Substitutions in a minibinder against a bacterial NADH dehydrogenase

Target, bacterial NADH dehydrogenase (possibly a single domain): MGETPNLQELLRDWPDRPDSLIPVLQEIQDQFHYLPEPALREVAGHLRVPLSEVFHVATFYNCFSLEPVGRHLVQVCLGTACHVRGAPRVLDRLLRDLRLGTPGTTADFEFTLRTVRCMGCCGLAPVARVDANTYPHLTQAKVPGLLKKYRRKEQAQAAD

Starting binder: SKRKRRKKRIKKLKKRADKLIEELEELKKESKGKFPWLTEEFVKWVRKQFKKMIKVLEEKVDDVDPDYFEEKLDILEQFIKELRKKYKN

Co-folded model of the target and the binder:
């Protein structure tokens, strides 16, 4: 909900040309960790690209962009239904437990954390996926247990 | 062997990626600016993503699933088809 003011500051420094679309989406993803619908509306106005085309390209960008390099891909749904039911809190807990400031790959290359738009699983909200496995009704309290299933054994942590 | 079949599959996927890039270039030319965002820089960005993915697949043949790359090819192919529909009519 506070993304719109930050977006206006971001857009001030970008050329108001349609060929800025991919770079602008890239920067929005880097700063906001997903592509919010209100942000896409502002982008359409700023770049003078029809809104439907901005959504089409943004959907493609989100699905196509280079995937994570971590051993396990964690995807948190931030669609409308998931957002209302607490997905942002689950995301915050994941960021803390993985020691990430933003969605990305952990320093040990164990996990890559991404956010995605709704996956059509509204009855399962909040939902996350790890690789091919879906975890419904996720809460902050359940995050440590979820991550434990995929962590490597940390038997030799005393290397330093 | 499993390694040999994986290598052959990666080679086929590379060829498919090259073909899709050519189709994207043709779409850019055929659309004649109807998609102002579909520029040389857009195509270069797509090519760069594939180049990075191919490098990872070739260097880590046993560790990275080629299905991931095929999914990206499917996504690009569908995107091109959707754009062609928009501008053929």
């Amino acid at each position: 909900m506070g993304e719109t003011p930050n977006l206006q500051e971001l857009l001030r420094d970008w050329p108001d040309r349609p060929d800025s679309l991919i770079p602008v989406l890239q920067e929005i993803q880097d700063q906001f960790h997903y592509l919010p619908e209100p942000a896409l509306r502002e982008v359409a106005g700023h770049l003078r690209v029809p809104l439907s085309e901005v959504f089409h390209v943004a959907t493609f960008y989100n699905c196509f962009s280079l995937e994570p390099v971590g051993r396990h891909l964690v995807q948190v749904c931030l669609g409308t239904a998931c957002h209302v039911r607490g997905a942002p809190r689950v995301l915050d807990r994941l960021l803390r437990d993985l020691r990430l400031g933003t969605p990305g790959t952990t320093a040990d290359f164990e996990f890559t954390l991404r956010t995605v738009r709704c996956m059509g699983c509204c009855g399962l909200a909040p939902v996350a996926r790890v690789d091919a496995n879906t975890y419904p009704h996720l809460t902050q309290a359940k995050v440590p247990g979820l991550l434990k299933k995929y962590r490597r054994k940390e038997q030799a942590q005393a290397a330093d | 062997s499993k390694r040999k079949r994986r290598k052959k599959r990666i080679k086929k996927l590379k060829k498919r990626a090259d073909k899709l890039i050519e189709e994207l270039e043709e779409l850019k030319k055929e659309s004649k600016g109807k998609f102002p965002w579909l520029t040389e820089e857009f195509v270069k960005w797509v090519r760069k993503q594939f180049k990075k993915m191919i490098k990872v697949l070739e260097e880590k043949v046993d560790d990275v699933d080629p299905d991931y790359f095929e999914e990206k090819l499917d996504i690009l192919e569908q995107f091109i088809k959707e754009l062609r529909k928009k501008y053929k009519n």

Every structure and binding outcome below came from computation, not from experiment.

Candidate 1. Following P36->Y + F42->I, the complex showed greatly impaired predicted binding. In the starting binder, loop residue P36 had rested on target P18, and F42 in helix 2 on target I22 and F60. The candidate could not be placed reliably. Losing either the loop's rigid proline or the broad aromatic face may have been responsible.

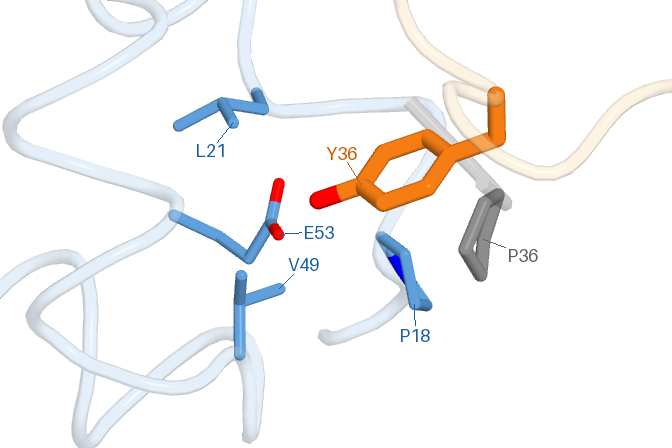
P36->Y near target P18, L21, V49 and E53, with the old side chain gray, the new one orange and target residues blue. Only one of the repeated predictions is pictured each time, with dashes for its possible hydrogen bonds; the description keeps to bonds found in a majority of the models.

Candidate 2. F42->K + V46->A was predicted to be affinity-reducing. Binder K42 kept target F60 and reached Y61 but let go of I22, while A46, also in helix 2, still met target F64. The binder shifted and made new contacts with F60 and F64, but its loop residues P36 and W37 left target P18, L21 and E53. A charged lysine and a small alanine probably complemented this hydrophobic surface less well.

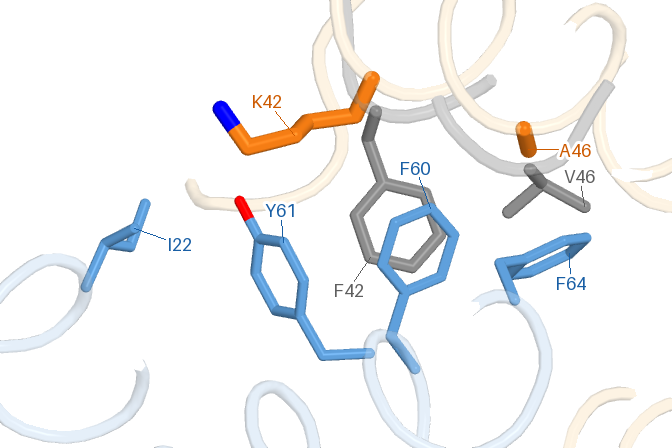
F42->K + V46->A with target I22, F60, Y61 and F64, the old binder overlaid on the new pose.

Candidate 3. For V46->A + F79->L, the computed call was much worse. Binder F79 in helix 3 had covered target H56, V57 and F60, and V46 had touched target F64. No dependable pose emerged. Because A46 had allowed one in candidate 2, suspicion fell on the loss of the ring at 79, although the substitutions were not separated.

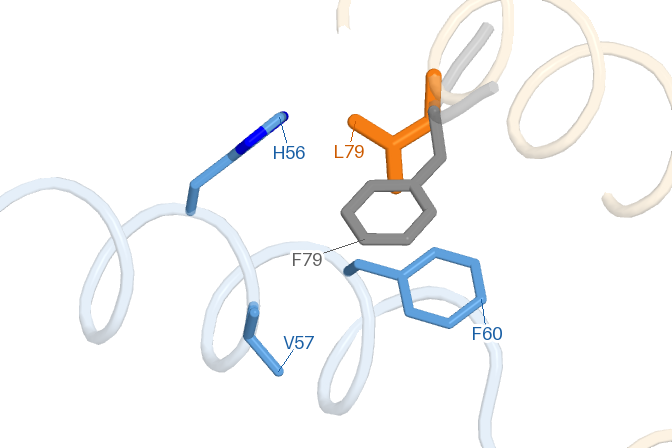
F79->L with target H56, V57 and F60, the candidate overlaid on the earlier design's pose.

Candidate 4. With V46->T + E82->M, predicted binding went down sharply. Threonine put a hydroxyl where the binder's valine had met target F64, and methionine could not reproduce the hydrogen bond from E82, in helix 3, to target H56. Either might explain why the binder's placement became uncertain.

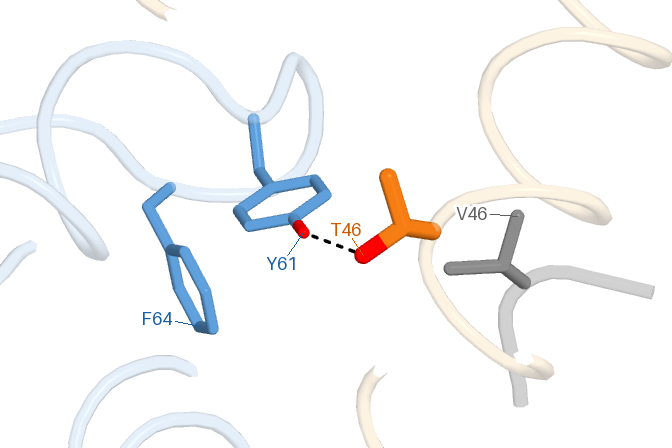
V46->T beside target Y61 and F64.

Candidate 5. Following M53->Q + Y87->A, modelled binding was severely impaired. Binder M53 in helix 2 had lain against target L66, whereas Q53 only grazed L66 and P68. Binder V56 picked up P68, but V46 left target F64, and the hydrogen bonds from binder Q49 to the target L66 backbone and from E82 to target H56 disappeared. Position 87 in helix 3 made no lasting target contact in either form, so any effect there was presumably indirect.

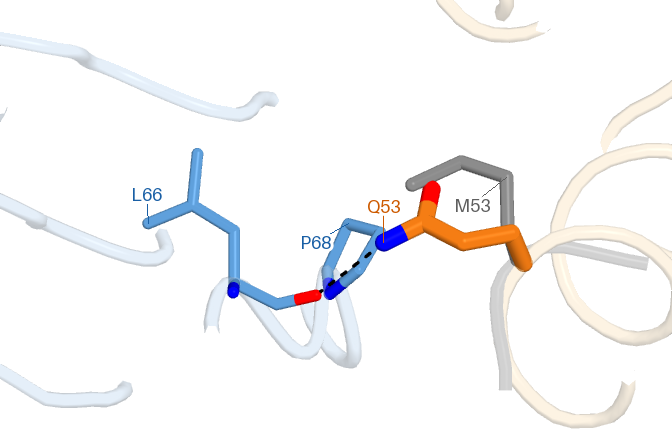
M53->Q with target L66 and P68, the old binder overlaid on the new pose.

Candidate 6. K72->R + F79->L was computed to be strongly affinity-reducing. Binder K72 in helix 3 had hydrogen-bonded to the backbone of target C63 and leaned on F64. Arginine kept the charge, but its broader tip may have fitted poorly, and leucine again removed the ring covering target H56, V57 and F60. The model did not settle on a binding mode.

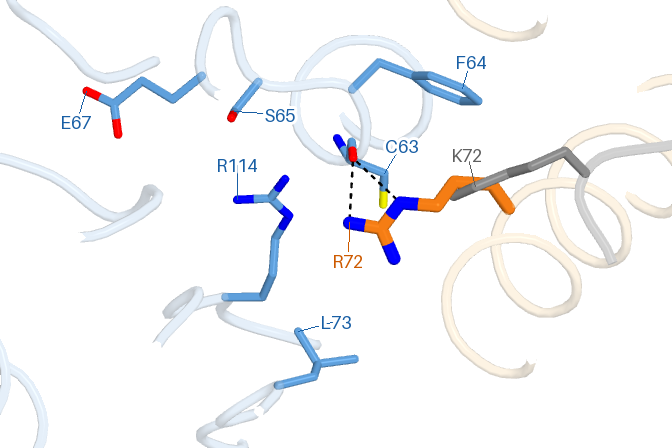
K72->R among target C63, F64, S65, E67, L73 and R114.

Candidate 7. The predicted call on I75->L + L76->Y was much worse. Both helix 3 residues had sat against target F60 and F64, with I75 also touching C63. The candidate had no trustworthy pose, suggesting that this snug patch could not take the altered branching at 75, the larger and more polar side chain at 76, or both.

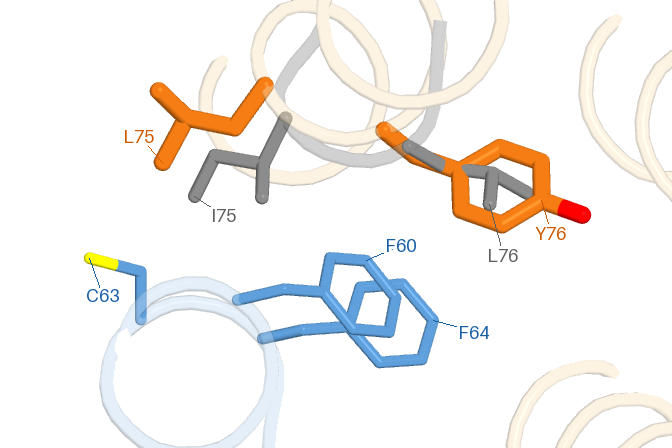
I75->L + L76->Y with target F60, C63 and F64, the candidate overlaid on the earlier design's pose.

Candidate 8. With V46->N + K86->D, expected binding fell steeply. Asparagine brought a polar amide to the binder's contact with target F64. K86 in helix 3 had only brushed target E53 and H56, but an aspartate there could have repelled E53. Without a reliable pose, neither explanation could be checked.

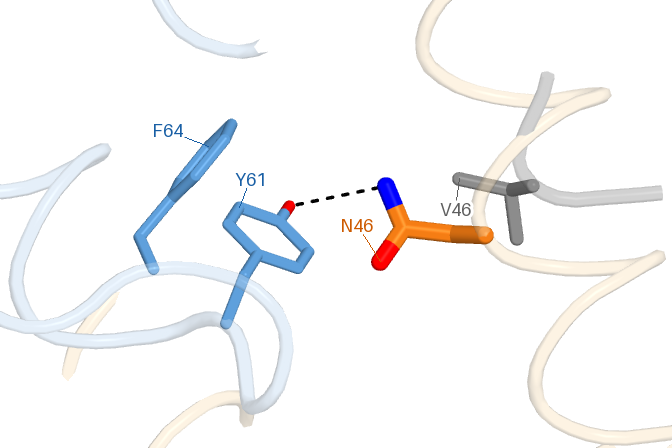
V46->N beside target Y61 and F64.

Candidate 9. Following F50->L + M53->K, the complex showed improved predicted binding. In helix 2, the smaller L50 preserved the contact with target F64, and K53 traded methionine's contact with target L66 for a hydrogen bond to the F64 backbone. Binder Y68 gained a hydrogen bond to the target L66 backbone and, with binder V64, reached target P68. Binder Q49 lost its own bond to that backbone, W45 left target S65, and L76 left target F64. Lysine's long, hydrogen-donating side chain plausibly suited an exposed backbone carbonyl, though leucine may also have helped. Both substitutions were carried forward.

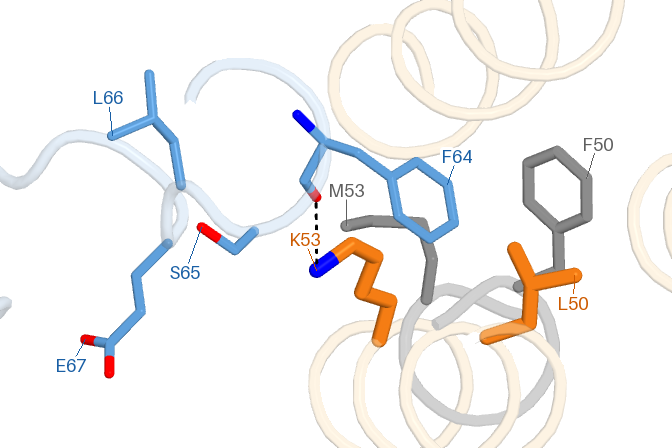
F50->L + M53->K with target F64, S65, L66 and E67.

Candidate 10. K53->E + Y68->E was predicted to be strongly affinity-reducing relative to candidate 9. Binder K53 had bonded to the target F64 backbone, and Y68 in helix 3 had engaged target L66, E67 and P68. Neither glutamate held on to the target, and binder V64 lost target P68 and F109. A carboxylate cannot donate a hydrogen bond to a carbonyl, and target E67 may have repelled the added negative charge.

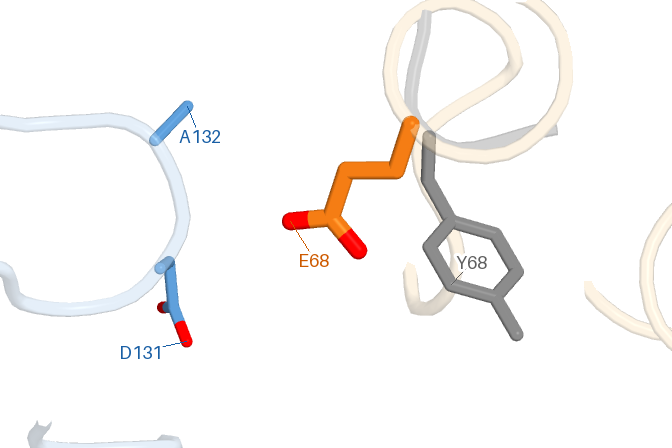
Y68->E with target D131 and A132, the old binder overlaid on the new pose.

Candidate 11. For K7->L + Y68->M, the modelled call was worse. Binder M68 touched target L73 in place of tyrosine's partners L66, E67 and P68, and the bond from binder K53 to the target F64 backbone also vanished. Position 7 in helix 1 had no persistent contact before or after, so the missing ring and hydroxyl at 68 were the likelier cause.

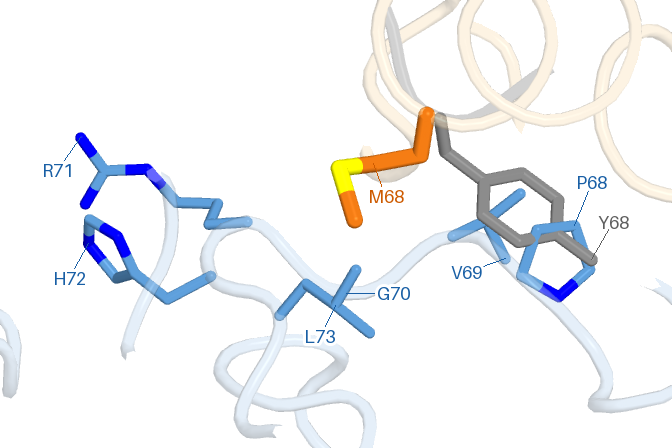
Y68->M with target P68, V69, G70, R71, H72 and L73, the old binder overlaid on the new pose.

Candidate 12. With W45->Q + V46->W, predicted binding dropped a long way. Binder W45 in helix 2 had spanned target I22, Y61 and F64, while V46 had fitted against F60 and F64. No credible pose remained. Glutamine probably covered too little of this nonpolar surface, and tryptophan may have overfilled the valine's space.

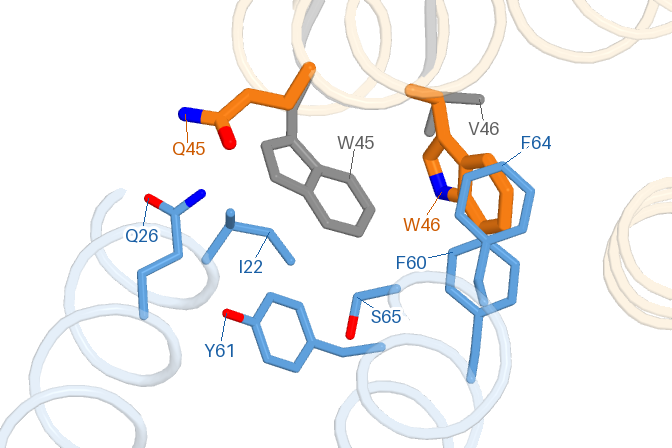
W45->Q + V46->W with target I22, Q26, F60, Y61, F64 and S65, the candidate overlaid on the earlier design's pose.

Candidate 13. Following T39->S + E41->L, computed binding improved over candidate 9. Binder loop residue T39 had rested on target D19, which S39 only skimmed. L41 in helix 2 took up contact with D19, where the glutamate had made no stable contact. Removing a negative charge near an aspartate, while adding packing, may have accounted for the gain. The pair joined the best design so far.

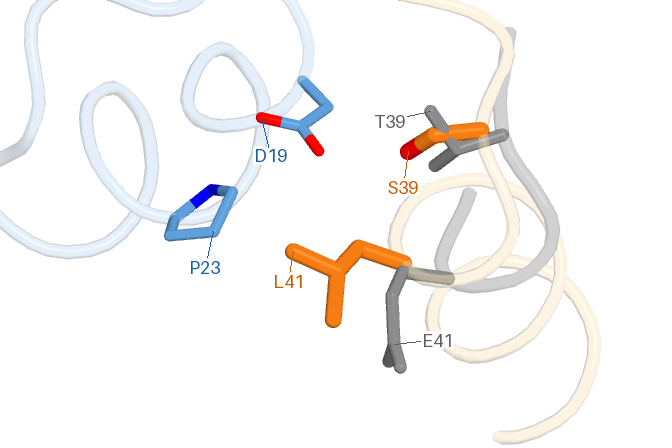
T39->S + E41->L with target D19 and P23.

Candidate 14. W45->Y + K81->E was predicted to be affinity-enhancing. Binder Y45 kept tryptophan's contacts with target I22, Y61 and F64, gave up F60, and added packing and a hydrogen bond with S65. This came despite binder D63 leaving target F109, binder V64 leaving target P68, and Y68 losing its backbone bond. Position 81 in helix 3 stayed out of regular contact, so a ring with a polar tip at 45 was the more apparent, though unisolated, explanation. Both substitutions were retained.

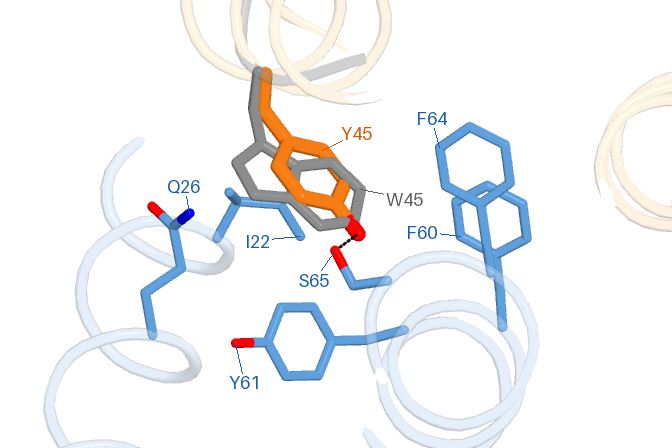
W45->Y with target I22, Q26, F60, Y61, F64 and S65, the old binder overlaid on the new pose.

Candidate 15. Against the best design so far, Q49->R + L83->D drew a computed call of much worse. Binder Q49 in helix 2 had lain on target F64 and S65 and hydrogen-bonded to S65, while L83 in helix 3 had just reached target H56. The candidate's position was unresolved. Arginine may have been too long for the site, or aspartate may have destabilized the helix.

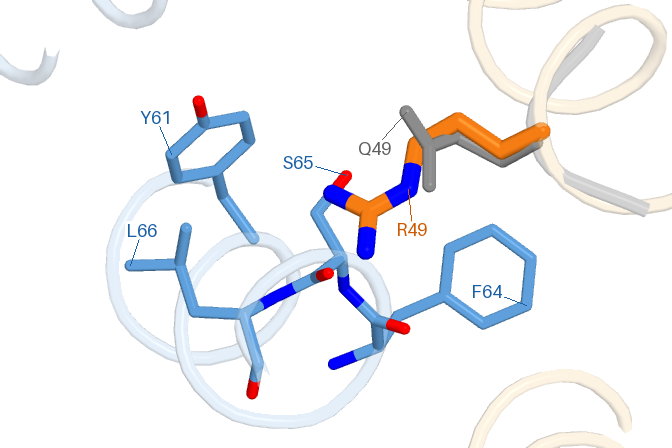
Q49->R with target Y61, F64, S65 and L66, the candidate overlaid on the earlier design's pose.

Candidate 16. With P36->Y + F42->M, predicted binding went down markedly. The binder residues that had met target P18, I22 and F60 were replaced, and no convincing pose was found. Flexible methionine may have been a poor stand-in for a flat ring, but P36->Y, shared with candidate 1, could equally have explained both results.

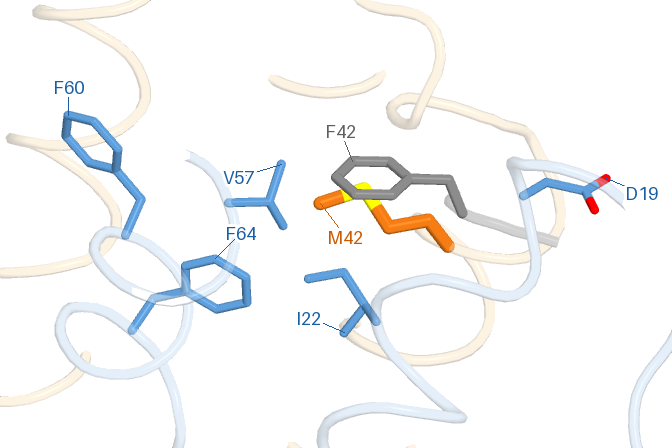
F42->M among target D19, I22, V57, F60 and F64.

Candidate 14 was the best overall, carrying T39->S + E41->L + W45->Y + F50->L + M53->K + K81->E. Its interface was modelled with confidence, and its predicted binding was far better than the starting binder's.

Final binder: SKRKRRKKRIKKLKKRADKLIEELEELKKESKGKFPWLSELFVKYVRKQLKKKIKVLEEKVDDVDPDYFEEKLDILEQFIEELRKKYKN

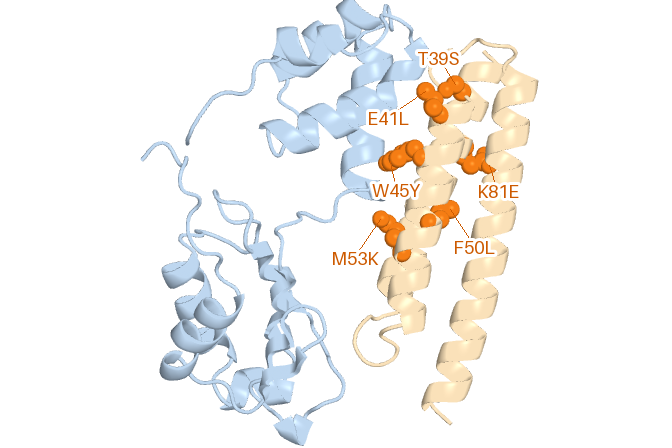
The final complex, with the target pale blue, the binder pale orange and side chains that differ from the start as orange spheres.

The predictions favored a closely fitted hydrophobic face over target I22, V57, F60 and F64. On the binder, this meant aromatic rings at 42 and 79, aliphatic V46, L50, I75 and L76, and a tyrosine at 45 that could also bond to target S65. At one edge, binder P36, W37 and L41 covered target P18, L21 and D19, with W37 bonding to target E53.

Around that core, the predictions favored hydrogen bonds: binder K53 and K72 to the backbone of target F64 and C63, Q49 to target S65, Y68 to target E67, and E82 and K86 to target H56. They disfavored candidates that put polar or differently sized residues at binder 46, removed the rings at 42, 45, 68 or 79, replaced P36, or added acidic residues at 53, 68, 83 or 86. Since every substitution was tried in a pair, these preferences remained inferences about individual positions.